How can a helical binder grip a surface made largely of β-strands and loops, rich in threonine and glycine, with few large hydrophobic side chains to hold? That is the problem posed by this site on a bacterial spore coat U domain protein. Every structure and binding effect described here is a computational prediction, not a measurement.

Target sequence: MKKILMALTSAATLLCASGAANAAGTIQGNLGVTLTIGAGCVVGGGNSAGSANDFGSIDFGTYSSLSNIIDASATGSGGAGTLSLTCTTGTAYTVALNNGLHVGAGNQRQMASTAGSLIKYNLYQDQARATAWSSGANALTGTGTGAAVPLIVYARVPAAATTPDPDTYNDTVTMTVTW

Starting binder, 77 residues: QYNPDYQIPEKEMRKQIKQFEDAFESTDDPDELELYLKMFRGYRKIAGIDKDPRKLRIFKRHERRFERILEEARRRQ

This is the structural model for those sequences.
């Protein structure tokens, strides 16, 4: 049994020596290659960590008084970059922002300290801060071209007569891209 | 995705140019401005702007303005 297997191995070696030198032939076949692109949108400049996307942050900075308006804009979580939106050609889309975790009367967005103090802030679609950004009629809309466009959240803390206690004030807003 | 027959409607082009204008006004950082300029330049071919001389003139006017904004930001570094 083992010597027969060694003989077959030697016969295989002989077949390699005798078959390869003079044989000529061609085998041809087709390989199908397919890719399908569906309608949709991609947000660039955000990061995914754990169970949810991170679309960056807005940091108004540090102040001793709220007597003047304070403006800021969102930055992408990947550093100095900005979020971008790329939607397939002709795809109508909507980008909605919720009212955060500490919404007050009249759907007023607020940042909260751990002590429960509140600071009002607003979100806008434009750098001039003339067009509010929320949901429904106040959502951002557009039509995809296949090209990336900047996706920037403009923010403002309005002037206030009183300044709350020194602390860090936070909120979380969910951005939803729908198509 | 690129569609060689697509041409952006003028209303949508103006709306998206406004988004670029706002982005260029939102920052003095040359790295961010360079990113926005790259996005804007890529937009031209994909949106079919080259196929309409009027849209191309509008696009080129804004491109020159955005280039100047970037150049000024670089000088301040």
């Amino acid at each position: 049994m083992k010597k027969i297997l060694m003989a077959l191995t030697s016969a295989a070696t002989l077949l390699c020596a005798s078959g390869a030198a003079n044989a000529a032939g061609t085998i041809q076949g087709n390989l199908g290659v397919t890719l399908t692109i569906g309608a949709g949108c991609v947000v660039g400049g955000g990061n995914s960590a754990g169970s949810a996307n991170d679309f960056g942050s807005i940091d108004f900075g540090t102040y001793s008084s709220l007597s003047n308006i304070i403006d800021a804009s969102a930055t992408g979580s990947g550093g100095a970059g900005t979020l971008s939106l790329t939607c397939t050609t002709g795809t109508a889309y909507t980008v909605a922002l919720n009212n955060g975790l500490h919404v007050g009367a009249g759907n007023q967005r607020q940042m909260a300290s751990t002590a429960g103090s509140l600071i009002k802030y607003n979100l806008y679609q434009d750098q001039a801060r003339a067009t509010a950004w929320s949901s429904g009629a106040n959502a951002l809309t557009g039509t995809g071209t296949g090209a990336a466009v900047p996706l920037i959240v403009y923010a403002r803390v309005p002037a206030a007569a009183t300044t709350p206690d020194p602390d860090t004030y936070n909120d979380t807003v969910t951005m939803t891209v729908t198509w | 995705q690129y569609n060689p027959d697509y041409q952006i409607p003028e209303k949508e082009m103006r709306k998206q140019i406004k988004q670029f204008e706002d982005a260029f006004e939102s920052t003095d950082d040359p790295d961010e401005l360079e990113l926005y300029l790259k996005m804007f330049r890529g937009y031209r071919k994909i949106a079919g702007i080259d196929k309409d001389p009027r849209k191309l003139r509008i696009f080129k006017r804004h491109e020159r303005r955005f280039e100047r904004i970037l150049e000024e930001a670089r000088r301040r570094q």

At the start, the binder's helix 1 lies along a target strand, with E12, K15 and Q16 hydrogen-bonding to target T141 or T143. Binder F20, A23, Y36 and M39 gather around target P150, and the binder's N-terminal loop reaches target T89. Each trial edits the template, meaning the best design so far, and is compared with it.

## Trial 1: K15S

Q: What does K15S do in helix 1?

A: Predicted binding is greatly reduced. Binder K15 hydrogen-bonds to both the backbone and side chain of target T141, and serine is probably too short to do so. The variant has no reliable pose, so its contacts are unknown.

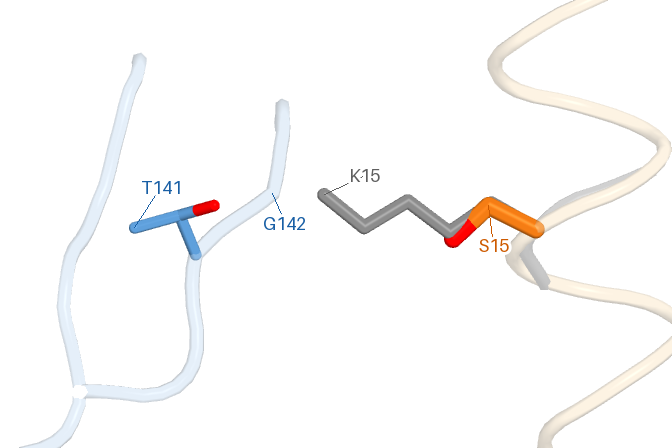
K15S beside target T141 and G142, with the old side chain gray, the new one orange and target residues blue. The close-ups each come from a single predicted structure, whose polar contacts are dashed; the discussion ignores those that don't recur across predictions.

## Trial 2: K15A

Q: How does K15A fare at the same position?

A: It is computed to be unfavorable. A methyl group cannot replace lysine's hydrogen bonds to target T141, which may explain the loss, although this variant cannot be placed confidently either.

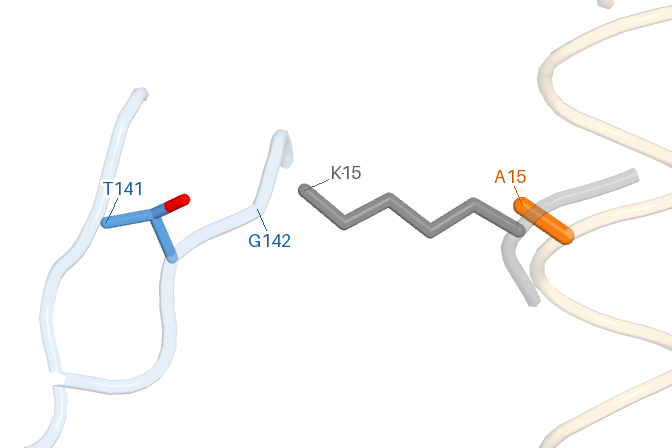
K15A with target T141 and G142.

## Trial 3: D22I

Q: What happens when D22I trades an acid for a branched hydrocarbon in helix 1?

A: The edit is predicted to be very harmful. Binder D22 rests against target D126, Q127 and Y154, and its backbone hydrogen-bonds to that tyrosine. Isoleucine may suit these polar neighbors poorly, but its pose is too uncertain to tell.

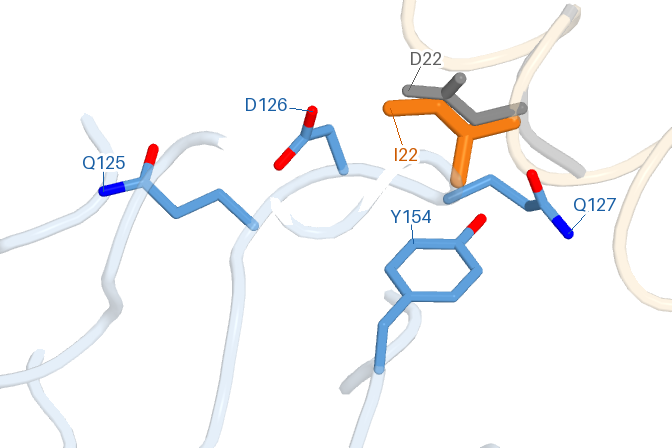
D22I, laid onto the earlier design's pose, near target Q125, D126, Q127 and Y154.

## Trial 4: Q19R

Q: Q19R puts a longer, positively charged side chain on helix 1. What follows?

A: Predicted binding is greatly improved, and this design becomes the template. Glutamine only grazes target L140, V149 and P150, whereas arginine lies against L140 and hydrogen-bonds to the backbone of T141. Its reach and hydrogen-donating tip plausibly suit an exposed strand.

The surroundings shift too. Binder Y43 gains contact with target T145 and A147, binder Q16 trades its bond to the target T143 backbone for one to Y93, and binder K15 loses its bonds to target T141.

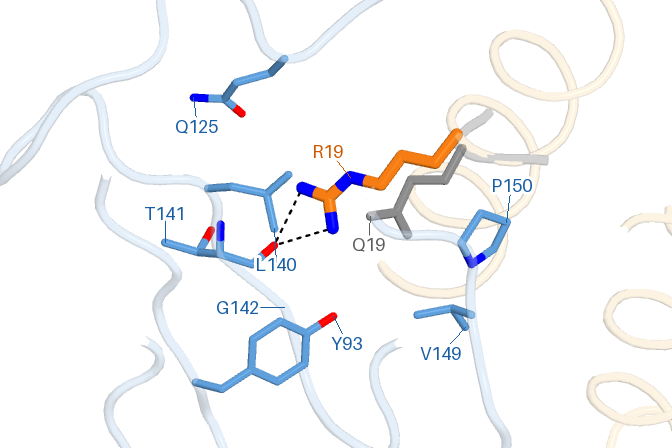
Q19R among target Y93, L140, T141, V149 and P150.

## Trial 5: G42A

Q: Does adding a methyl group to helix 2 with G42A matter?

A: It is computed to be favorable and joins Q19R in the template. Neither residue touches the target steadily, though binder D22 gains a hydrogen bond to the backbone of target Q127. Alanine favors helices more than glycine does, so the benefit may come from a steadier helix 2.

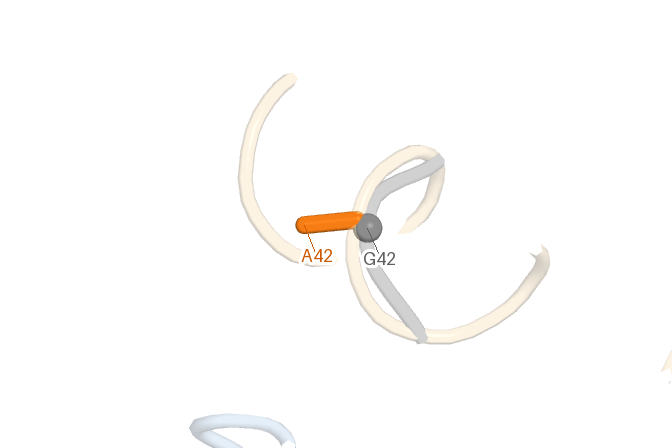
G42A, with no target residue close enough to be drawn.

## Trial 6: Y43F

Q: What is the effect of Y43F, which removes a hydroxyl from helix 2?

A: It is predicted to weaken binding sharply. Phenylalanine keeps tyrosine's contacts with target T145 and A147 but loses V149. Binder Y6 and A47 also lose contact with target G90 and T145, respectively, and the bond to target Y93 passes from binder Q16 to R19. The hydroxyl has no clear hydrogen-bond partner on the target, so it may instead help position the ring.

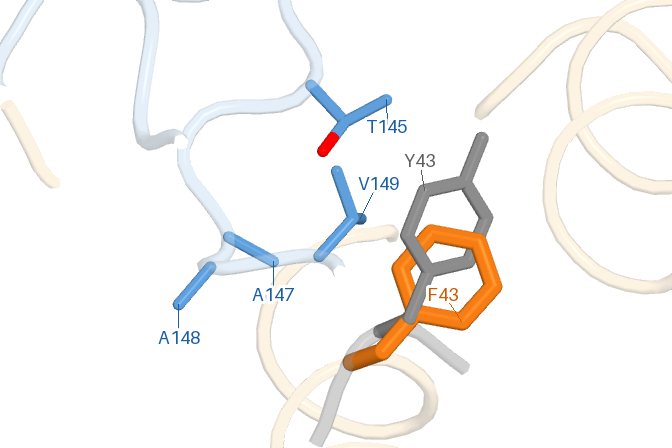
Y43F with target T145, A147, A148 and V149.

## Trial 7: K15S

Q: How does K15S behave now that the template carries Q19R+G42A?

A: Predicted binding is reduced. In this template, binder K15 again bonds to the backbone of target T141, while serine makes no lasting contact. Binder R19 also leaves that backbone and replaces Q16 as the partner of target Y93, and binder D22 loses its bond to target Q127. Lysine seems to help hold helix 1 along the strand.

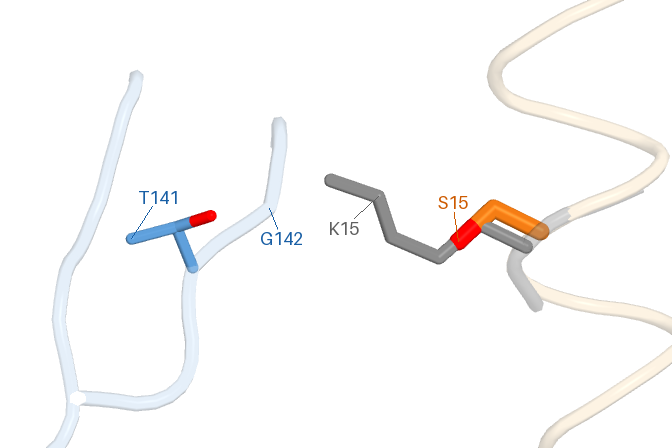
K15S next to target T141 and G142.

## Trial 8: E32Q

Q: What comes of neutralizing a helix 2 acid with E32Q?

A: Predicted binding is essentially unchanged, and the template keeps E32. Glutamate touches target T75 and G76 and hydrogen-bonds to the G76 backbone. Glutamine bonds to the backbone of target G81 instead, while binder Q16 gains contact with target V149. The exchanges appear to balance.

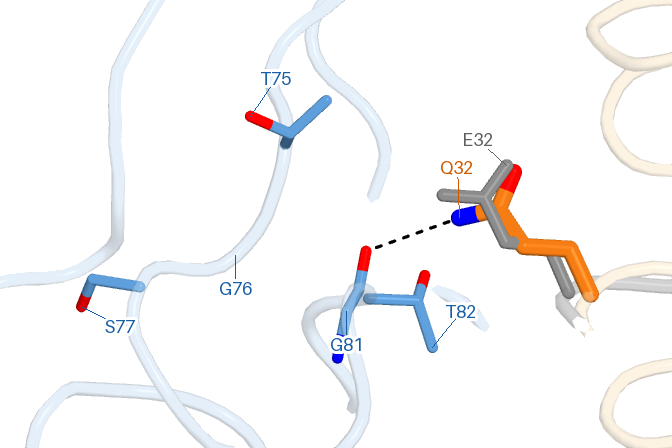
E32Q near target T75, G76, G81 and T82.

## Trial 9: N3D

Q: What does the negative charge of N3D do in the N-terminal loop?

A: It is predicted to be harmless, with no clear gain, and is not kept. Asparagine and aspartate both merely brush target T89, probably too lightly for the charge to matter.

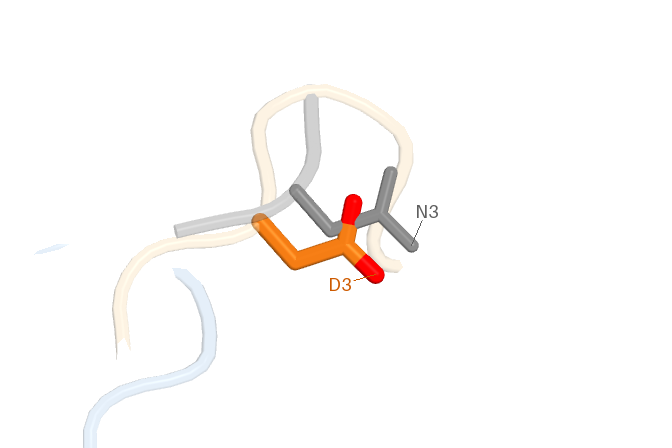
N3D, with no target residue near enough to show.

## Trial 10: Y2H

Q: How does Y2H, a smaller ring in the same loop, compare?

A: The edit is computed to be about neutral, so the template stands. Tyrosine only skims target T89, and histidine has no steady contact. There seems to be little here to lose.

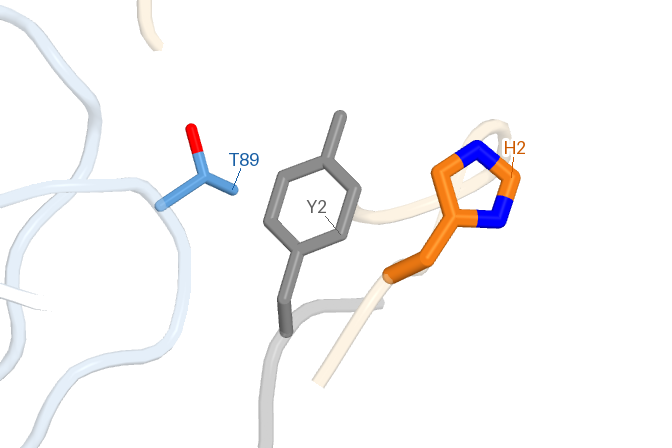
Y2H with target T89.

## Trial 11: D22H

Q: Can a polar ring stand in for aspartate in D22H?

A: The swap is predicted to weaken binding. Histidine still meets target D126, Q127 and Y154, and its backbone still bonds to Y154. The hydrogen bond to the backbone of target Q127 disappears, suggesting that the compact carboxylate fits this loop better.

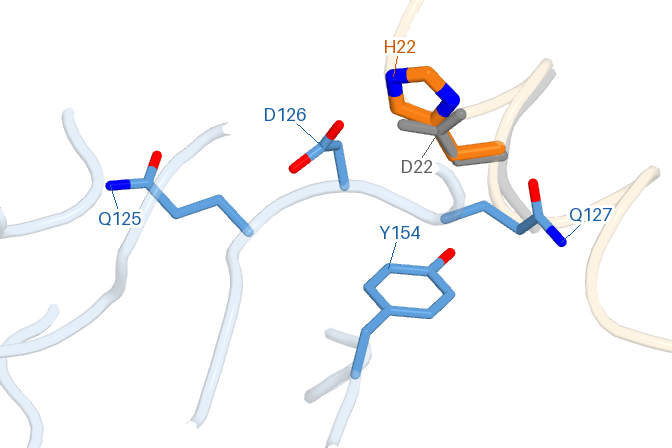
D22H against target D126, Q127 and Y154.

## Trial 12: I46G

Q: What happens when I46G removes a whole side chain from helix 2?

A: It is predicted to be helpful and enters the template. Isoleucine presses on target G146 and A147, while glycine just grazes T145. Binder E12 gains a hydrogen bond to target T143, and binder Q16 exchanges its bond to target Y93 for contact with V149. Binder M39 and Y43 lose contact with target A148 and A47's neighbor in the complex, target A147, respectively. Less bulk against this target loop may let the helices settle more comfortably.

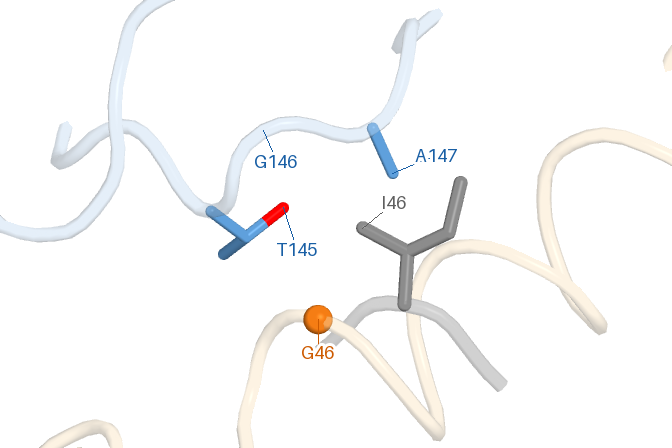
I46G beside target T145, G146 and A147.

## Trial 13: D22P

Q: How does helix 1 respond to D22P?

A: The edit is computed to be strongly unfavorable. Proline touches target Q127 and Y154 but lacks aspartate's contact with D126 and its backbone bond to Y154. Binder E12 and K15 lose bonds to target T143 and T141, and binder A23 leaves target P150, though binder M39 regains target A148. Proline is nonpolar and has no backbone NH, so it may both mismatch the site and distort the helix.

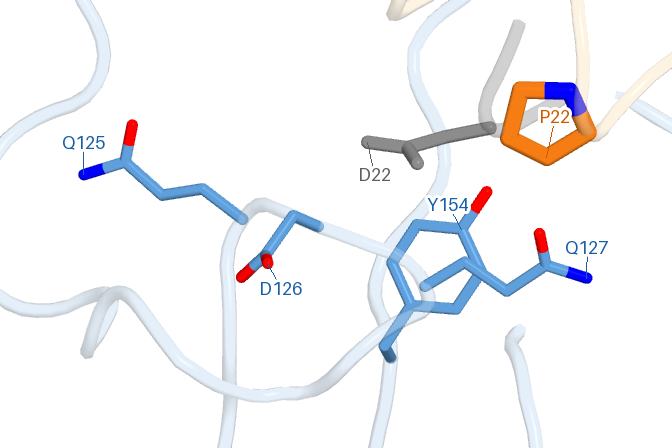
D22P with target D126, Q127 and Y154.

## Trial 14: R19Q

Q: With G42A+I46G in place, what does restoring glutamine through R19Q do?

A: Predicted binding is reduced. Arginine's packing against target L140 and its bond to the T141 backbone dwindle to glancing contacts, and binder E12 no longer rests on target T143. This supports the inference that arginine's reach matters here.

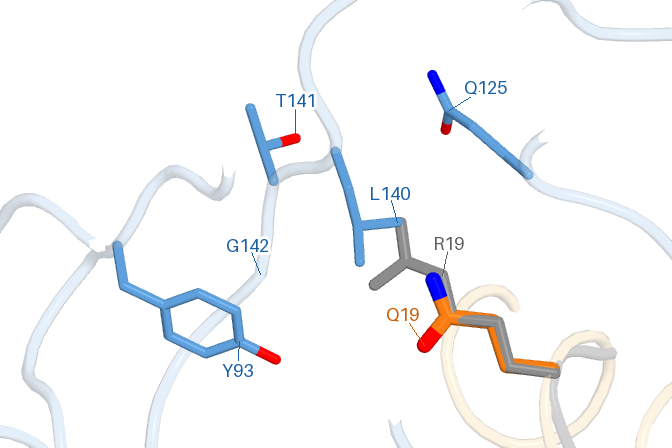
R19Q near target Y93, L140, T141 and G142.

## Trial 15: D22V

Q: What about D22V, which brings in a small branched side chain?

A: It is predicted to be very harmful. Valine contacts target D126, Q127 and Y154, yet the binder's backbone bond to Y154 is gone. Binder E12 also loses its bond to target T143, and binder E25 its contact with target Q127. Isoleucine, proline and valine all cost more against their templates than histidine does, which suggests a preference for polarity.

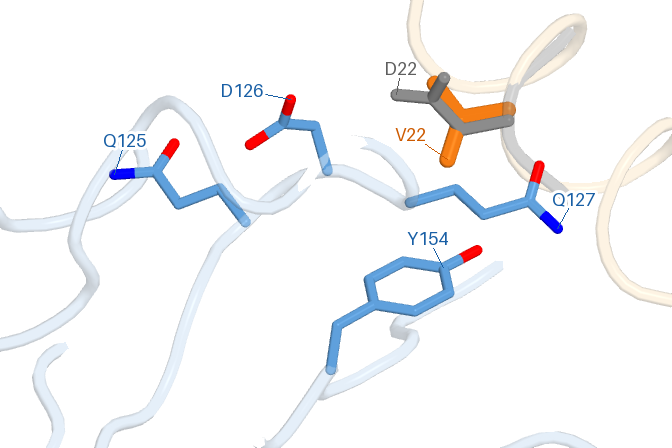
D22V among target D126, Q127 and Y154.

## Trial 16: A47G

Q: What does A47G do, directly after the glycine at binder position 46?

A: Predicted binding is about unchanged, and the template keeps alanine. Its contact with target T145 fades to a light touch with glycine, while binder E12 gains a hydrogen bond to the backbone of target T143. The two effects may cancel.

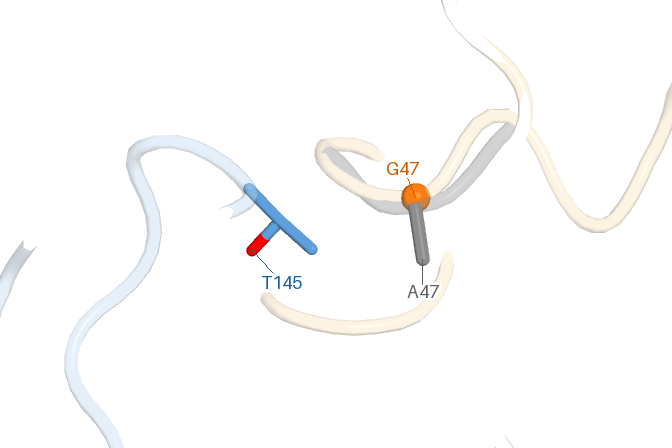
A47G with target T145.

## The resulting design

The best design overall carries Q19R+G42A+I46G. Its predicted binding is greatly improved over the start, and its interface is modelled with confidence.

Final sequence: QYNPDYQIPEKEMRKQIKRFEDAFESTDDPDELELYLKMFRAYRKGAGIDKDPRKLRIFKRHERRFERILEEARRRQ

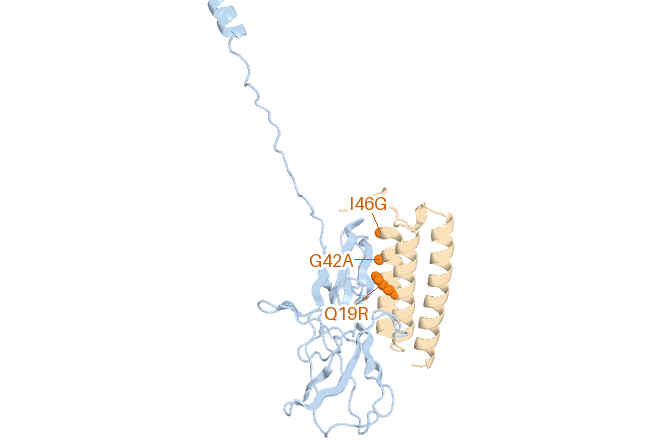
The final complex, with the target pale blue, the binder pale orange and side chains that differ from the start as orange spheres.

## What this target wants from a binder

Along the target strand from L140 to T143, the predictions favor long, hydrogen-bonding side chains: binder R19 and K15 at target T141, supported by binder E12 at target T143. Beside target D126, Q127 and Y154, they favor aspartate at binder position 22 over every replacement tried.

Binder F20, A23, Y36 and M39 cover the hydrophobic patch formed by target V149, P150 and I152, although no trial tests them. On helix 2, the predictions favor tyrosine at 43, glycine at 46 facing the target loop, and helix-forming alanine at 42. Binder positions 2, 3, 32 and 47 tolerate the edits tried.

The predictions argue against shortening binder K15 or R19, removing the hydroxyl of Y43, keeping bulky isoleucine at 46, or placing a nonpolar residue at 22.